A binder for this site on the DUF3305 domain-containing protein from Gammaproteobacteria has to cover nonpolar side chains while accommodating the charged ones around them. The target's helices present phenylalanine and leucine alongside histidine and acidic residues, and its strands contribute tyrosine, valine, serine and basic residues. All structures and binding effects described here are model predictions, and experiments might show otherwise.

Target sequence: MNTPFPVSVIMEKRPPANKWADAYWKAIGLIVGEQESSELKLLQEQGDVQQYLVPNLQIQLYKDQCESYYHNMKSPKPSCYIIANRPENAMPEPFLVSMSFDEAHAYLEGGDEEVYSVAIPPELYLWAEAYVIDNYFPEKKKKRKLNNWKKDGGNVRA

Starting minibinder, 86 residues: SRRLRRRLRAELRAFLRKLADMADDPDDVSDDQLEITVREFFRANGVPNPEVFDADFLVAAGRRIVRDGDEDAVDELVDLVEANRQ

Each variant is made from, and compared with, the incumbent, meaning the best design so far. The first carries M22V. In helix 1 of the binder, Met22 rests against the target's Tyr81 and Val115 and forms a backbone-to-backbone hydrogen bond with Ser117. The substitution is computed to be strongly unfavorable, and no reliable binding mode emerges. Valine is short and branches close to the backbone, so it probably cannot match methionine's reach and suits the helix less well.

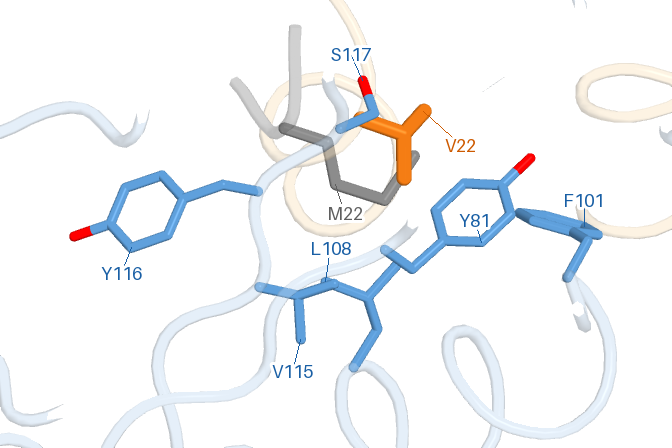
M22V is overlaid on the incumbent's pose near target Tyr81, Val115 and Ser117, with the old side chain gray, the new one orange and target residues blue. In every panel, a dashed line is a polar contact in that particular model; the text counts only contacts that most of the models share.

T37L alters helix 2, where the binder's Thr37 only grazes Phe101 and His105 of the target. The computed effect is highly unfavorable, leaving the binder's placement uncertain. Light contact need not mean spare room, and leucine may be too large for this position.

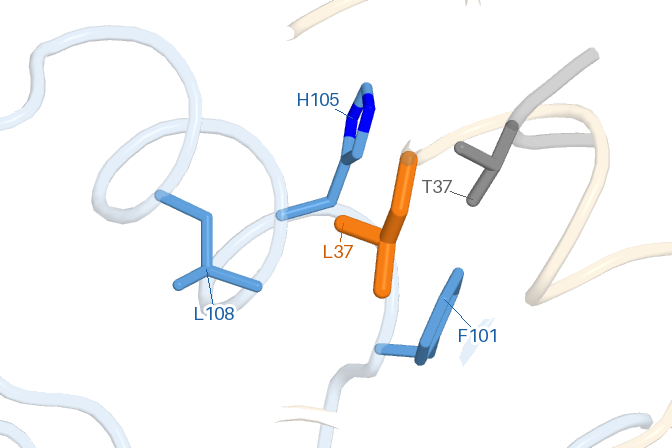
T37L is shown beside target Phe101, His105 and Leu108.

The next variant combines F15L and Q33I. The binder's Phe15 lies against target His105, Leu108 and Glu109, while its Gln33 hydrogen-bonds to target Tyr81 and touches Phe101. Together the substitutions are computed to be very unfavorable, with no dependable complex to inspect. Isoleucine's side chain cannot form the hydrogen bond, a plausible cost, although either substitution could be responsible.

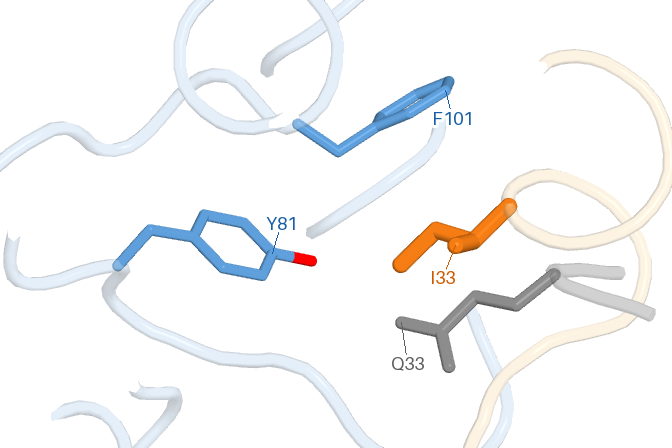
Q33I appears with target Tyr81 and Phe101.

M22E is paired with D28T. Binder Met22 contacts the target's strands, and Asp28, in the following binder loop, forms a salt bridge with target Lys77. The prediction is sharply unfavorable and gives no trustworthy pose. Placing a charge among nonpolar groups and removing a salt bridge could both be costly, but their effects cannot be separated here.

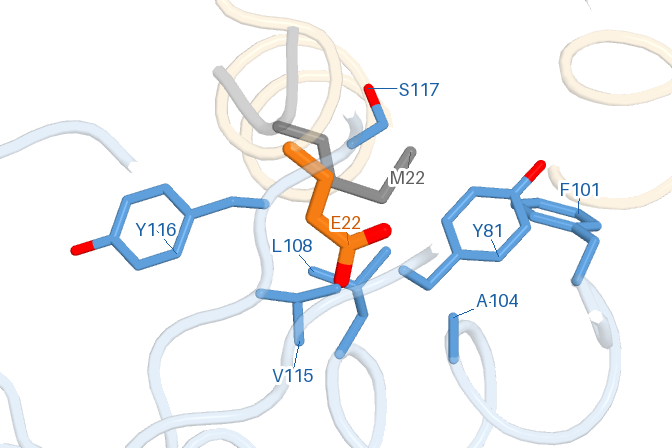
M22E is overlaid on the incumbent's pose among target Tyr81, Phe101, Leu108 and Val115.

In D21Y, tyrosine replaces a helix 1 aspartate whose backbone hydrogen-bonds to the target's Lys26. This is computed to be unfavorable, and the binding geometry becomes uncertain. Tyrosine offers the same backbone atoms, so that contact does not explain the result.

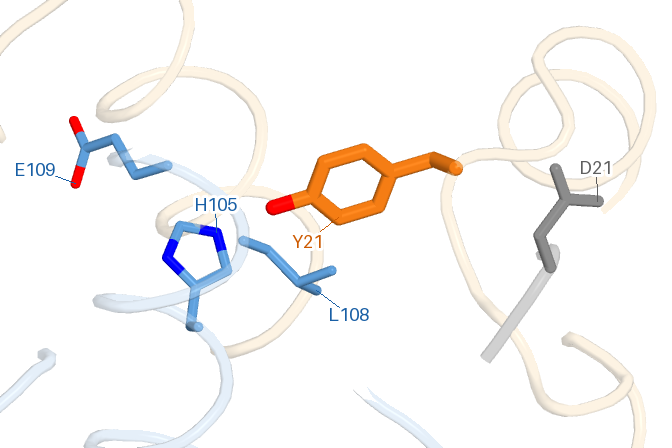
D21Y is laid onto the incumbent's pose with target His105, Leu108 and Glu109.

M22F puts an aromatic ring where the binder's methionine meets target Tyr81 and Val115. It proves strongly unfavorable in the calculation, which settles on no convincing pose. Considered with the valine and glutamate variants, this suggests that the position needs a side chain that is long and flexible as well as nonpolar.

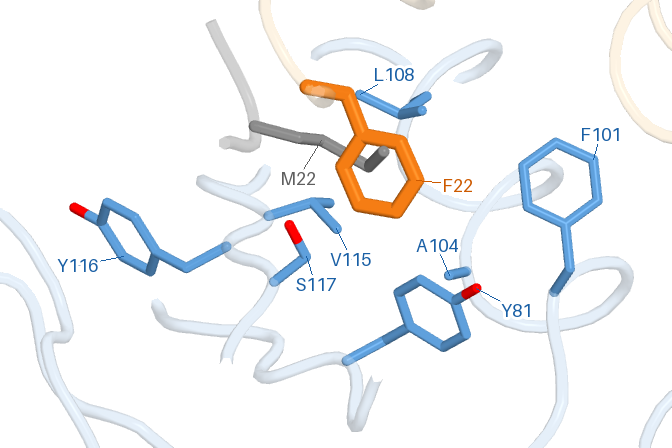
M22F is shown among target Tyr81, Phe101, Leu108 and Val115.

Another variant joins D21W to I36Y. Binder Asp21 holds target Lys26 through its backbone, and binder Ile36, in helix 2, leans on target Phe101. The pair is computed to be very unfavorable, and its contacts cannot be assigned reliably. Tyrosine may crowd the helix 2 interface, though the earlier result with an aromatic residue at position 21 makes tryptophan suspect too.

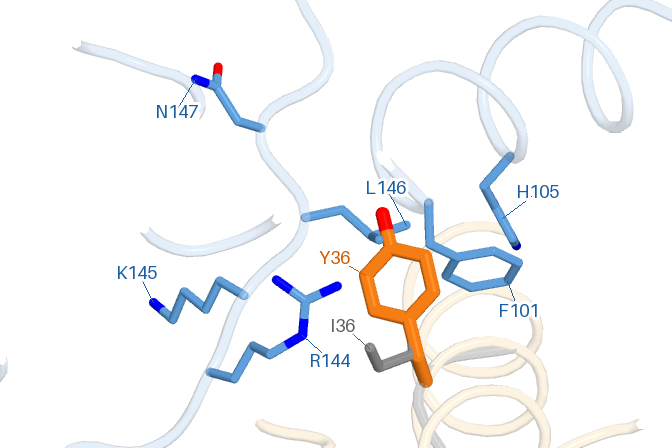
I36Y is overlaid on the incumbent's pose near target Phe101, His105 and Arg144 through Asn147.

With T37Q, glutamine takes the place of the binder threonine that brushes target Phe101 and His105. A large unfavorable effect is computed, without a well-defined pose. Polar glutamine and nonpolar leucine fare alike, which points to size or shape as the likely difficulty.

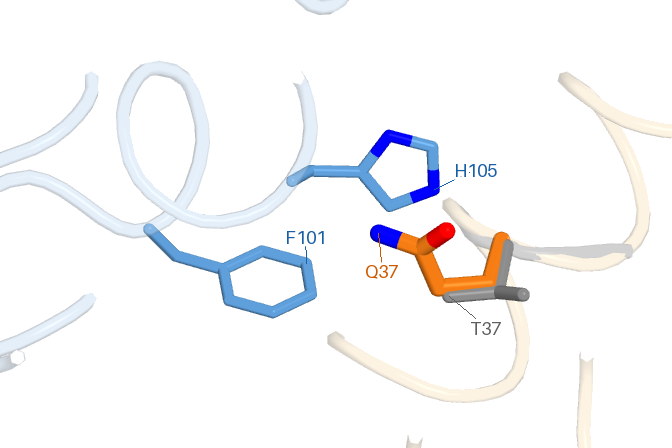
T37Q is laid onto the incumbent's pose beside target Phe101 and His105.

F15Q and Q33E together replace the binder's ring against target His105, Leu108 and Glu109 and its amide bonded to target Tyr81. The combination is computed to be strongly favorable and displaces the starting design as the incumbent. Gln15 touches target Glu109, while Glu33 keeps the hydrogen bond and the Phe101 contact and also presses against Tyr81. Elsewhere, binder Lys18, Met22 and Thr37 gain contacts with target Leu108, Phe101 and His105, respectively. A carboxylate is a good acceptor for a tyrosine hydroxyl, and removing the ring may let the helices settle closer. Neither substitution is tested alone, so the gain belongs to the pair.

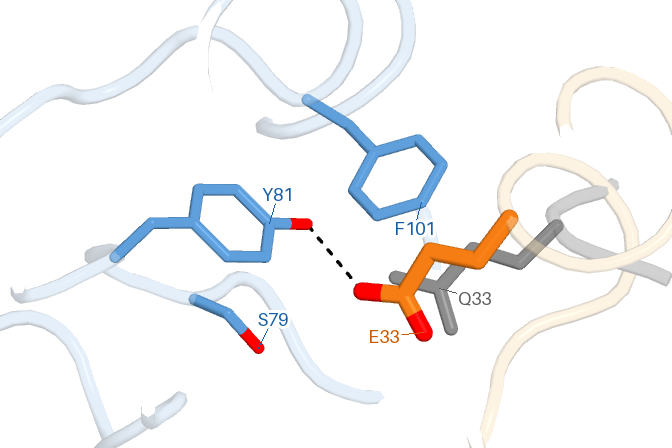
Q33E appears with target Ser79, Tyr81 and Phe101.

E40A shortens a helix 2 glutamate that lies against the target's His105 and close to its Glu109. The computed effect is favorable, and the substitution is carried forward. Ala40 makes only slight contact with either residue, and the pose shifts, costing binder Gln15 its contact with Glu109 and binder Thr37 its packing against His105. Relief of repulsion between the negative charges probably outweighs these losses.

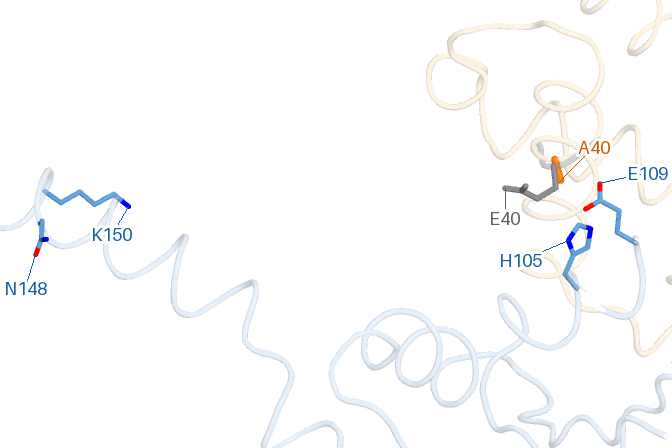
E40A is shown with target His105 and Glu109.

D32P changes a helix 2 aspartate that just reaches the target's His71. It is computed to be highly unfavorable, and no credible complex results. Proline lacks an amide hydrogen and restricts the backbone, so it may distort the helix next to the binder's Glu33.

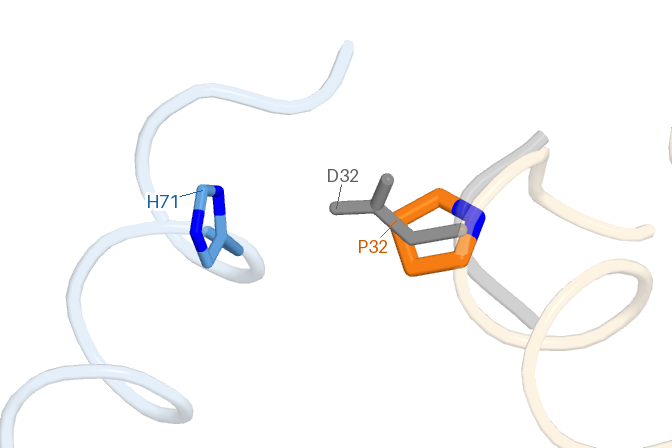
D32P is overlaid on the incumbent's pose near target His71.

L19Y and T37S come as a pair. In the incumbent, Leu19 nestles against target Phe101 and Leu108, and Thr37 lightly touches target Phe101 and His105. The predicted outcome is strongly unfavorable, with the pose unresolved. Tyrosine may be too bulky and polar for leucine's place, while serine gives up a methyl group, and either could contribute.

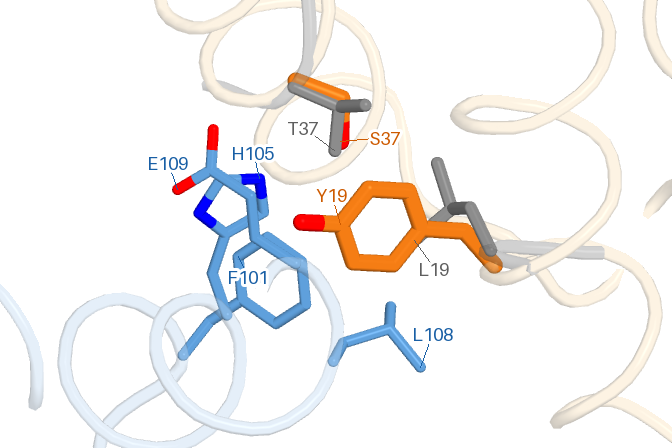
L19Y and T37S are laid onto the incumbent's pose with target Phe101, His105, Leu108 and Glu109.

P50D replaces a binder loop proline that has no persistent contact with the target. The substitution is computed to be essentially neutral, and the incumbent stands. Aspartate likewise finds no lasting partner, presumably because the position lies outside the interface.

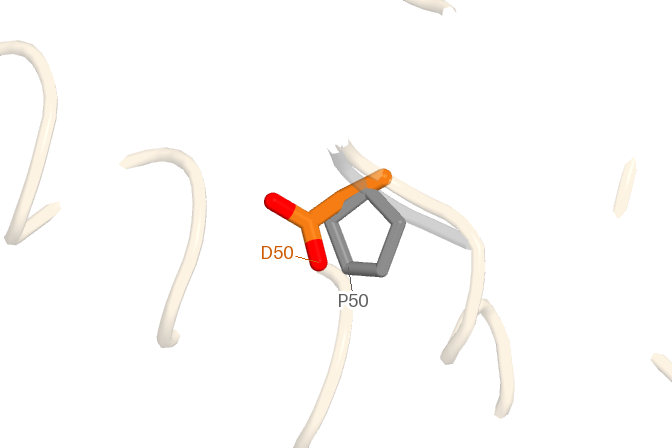
P50D is shown with the incumbent laid onto the variant's pose and no target residue near enough to draw.

A23G removes the methyl group from a binder loop residue whose backbone hydrogen-bonds to target Lys26. The calculation finds this favorable, and the variant becomes the incumbent. Gly23 keeps the bond, binder Lys18 gains a hydrogen bond to the backbone of target Leu108, and binder Met22 now touches that leucine too. Glycine permits backbone angles that are difficult for alanine, which may help the end of helix 1 seat itself.

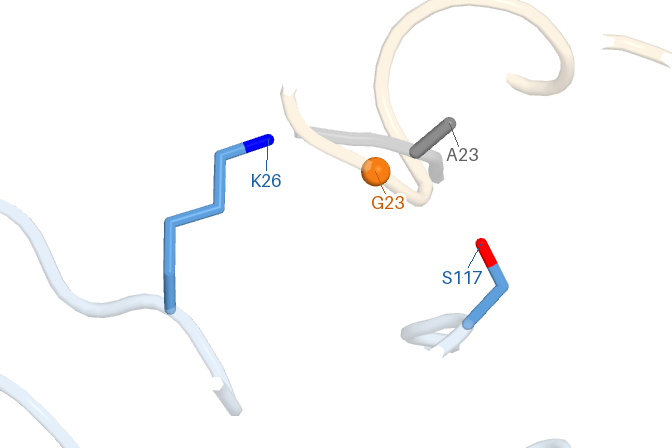
A23G appears beside target Lys26 and Ser117.

D24G is combined with I36L. The binder's Asp24 forms a salt bridge from the loop to target Arg14, and its Ile36 now contacts target Phe101 and His105. This variant is computed to be unfavorable. Leu36 retains both partners and adds target Asp102, whereas Gly24 makes no consistent contact. The missing salt bridge is the likelier cause, although the substitutions are not tested separately.

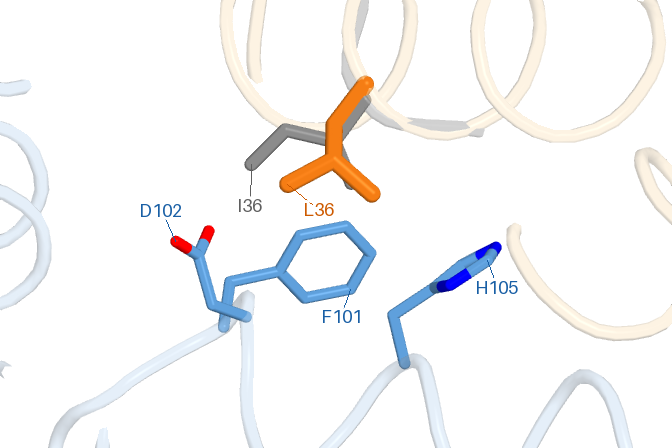
I36L is shown with target Phe101, Asp102 and His105.

In D28P, proline replaces the binder loop aspartate that lies against target Lys77 and pairs with its charge. The computed effect is large and unfavorable. Pro28 scarcely reaches the lysine, and packing is also lost between binder Met22 and target Ser117 and between binder Glu33 and target Tyr81. Besides removing the salt bridge, proline probably reshapes the loop and disturbs the helices on either side.

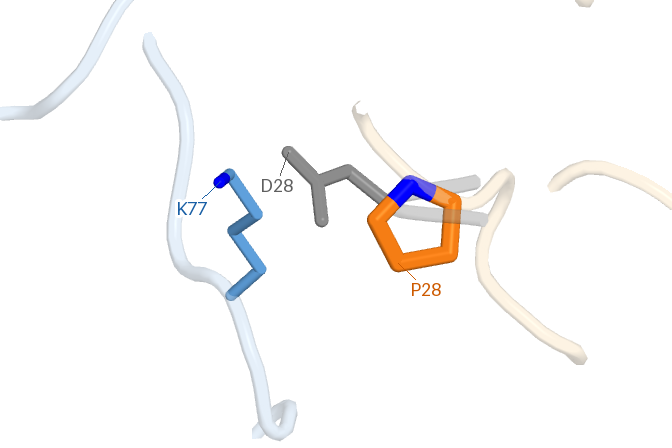
D28P appears next to target Lys77.

The best design overall carries F15Q, A23G, Q33E and E40A. It is computed to be far more favorable than the start, with a confidently modelled interface.

Final sequence: SRRLRRRLRAELRAQLRKLADMGDDPDDVSDDELEITVRAFFRANGVPNPEVFDADFLVAAGRRIVRDGDEDAVDELVDLVEANRQ

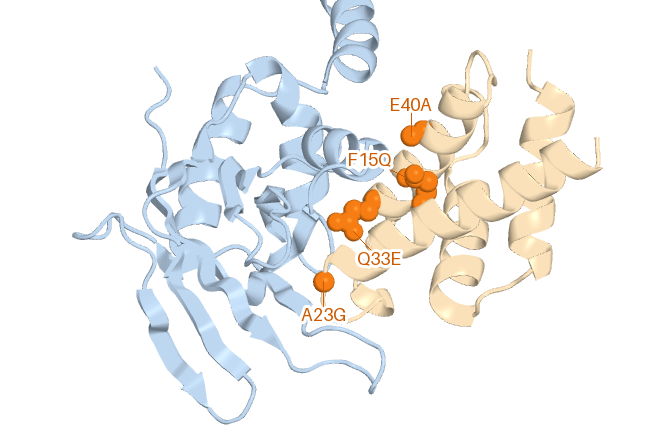
The final complex shows the target in pale blue and the binder in pale orange, with side chains that differ from the start as orange spheres.

For this target, the predictions favor a closely fitted nonpolar center. A flexible methionine at binder position 22 reaches target Tyr81, Phe101, Leu108 and the strand from Val115 to Ser117, where it also forms a backbone hydrogen bond. Aliphatic side chains at binder positions 19 and 36, with a compact threonine at 37, cover target Phe101, His105 and Leu108. Around this center, acidic residues at binder positions 24, 28 and 33 meet target Arg14, Lys77 and Tyr81, respectively. The binder's Lys18 bonds to the backbone of target Leu108, and its own backbone at 21 and 23 engages target Lys26.

The predictions also favor glycine at binder position 23, a small uncharged residue at 40, and glutamine at 15 together with glutamate at 33. They argue against replacing Met22, enlarging Thr37, giving up either salt bridge, or placing proline at 28 or 32. Aromatic residues appear unwelcome at 21 and, on the weaker evidence of paired substitutions, at 19 and 36.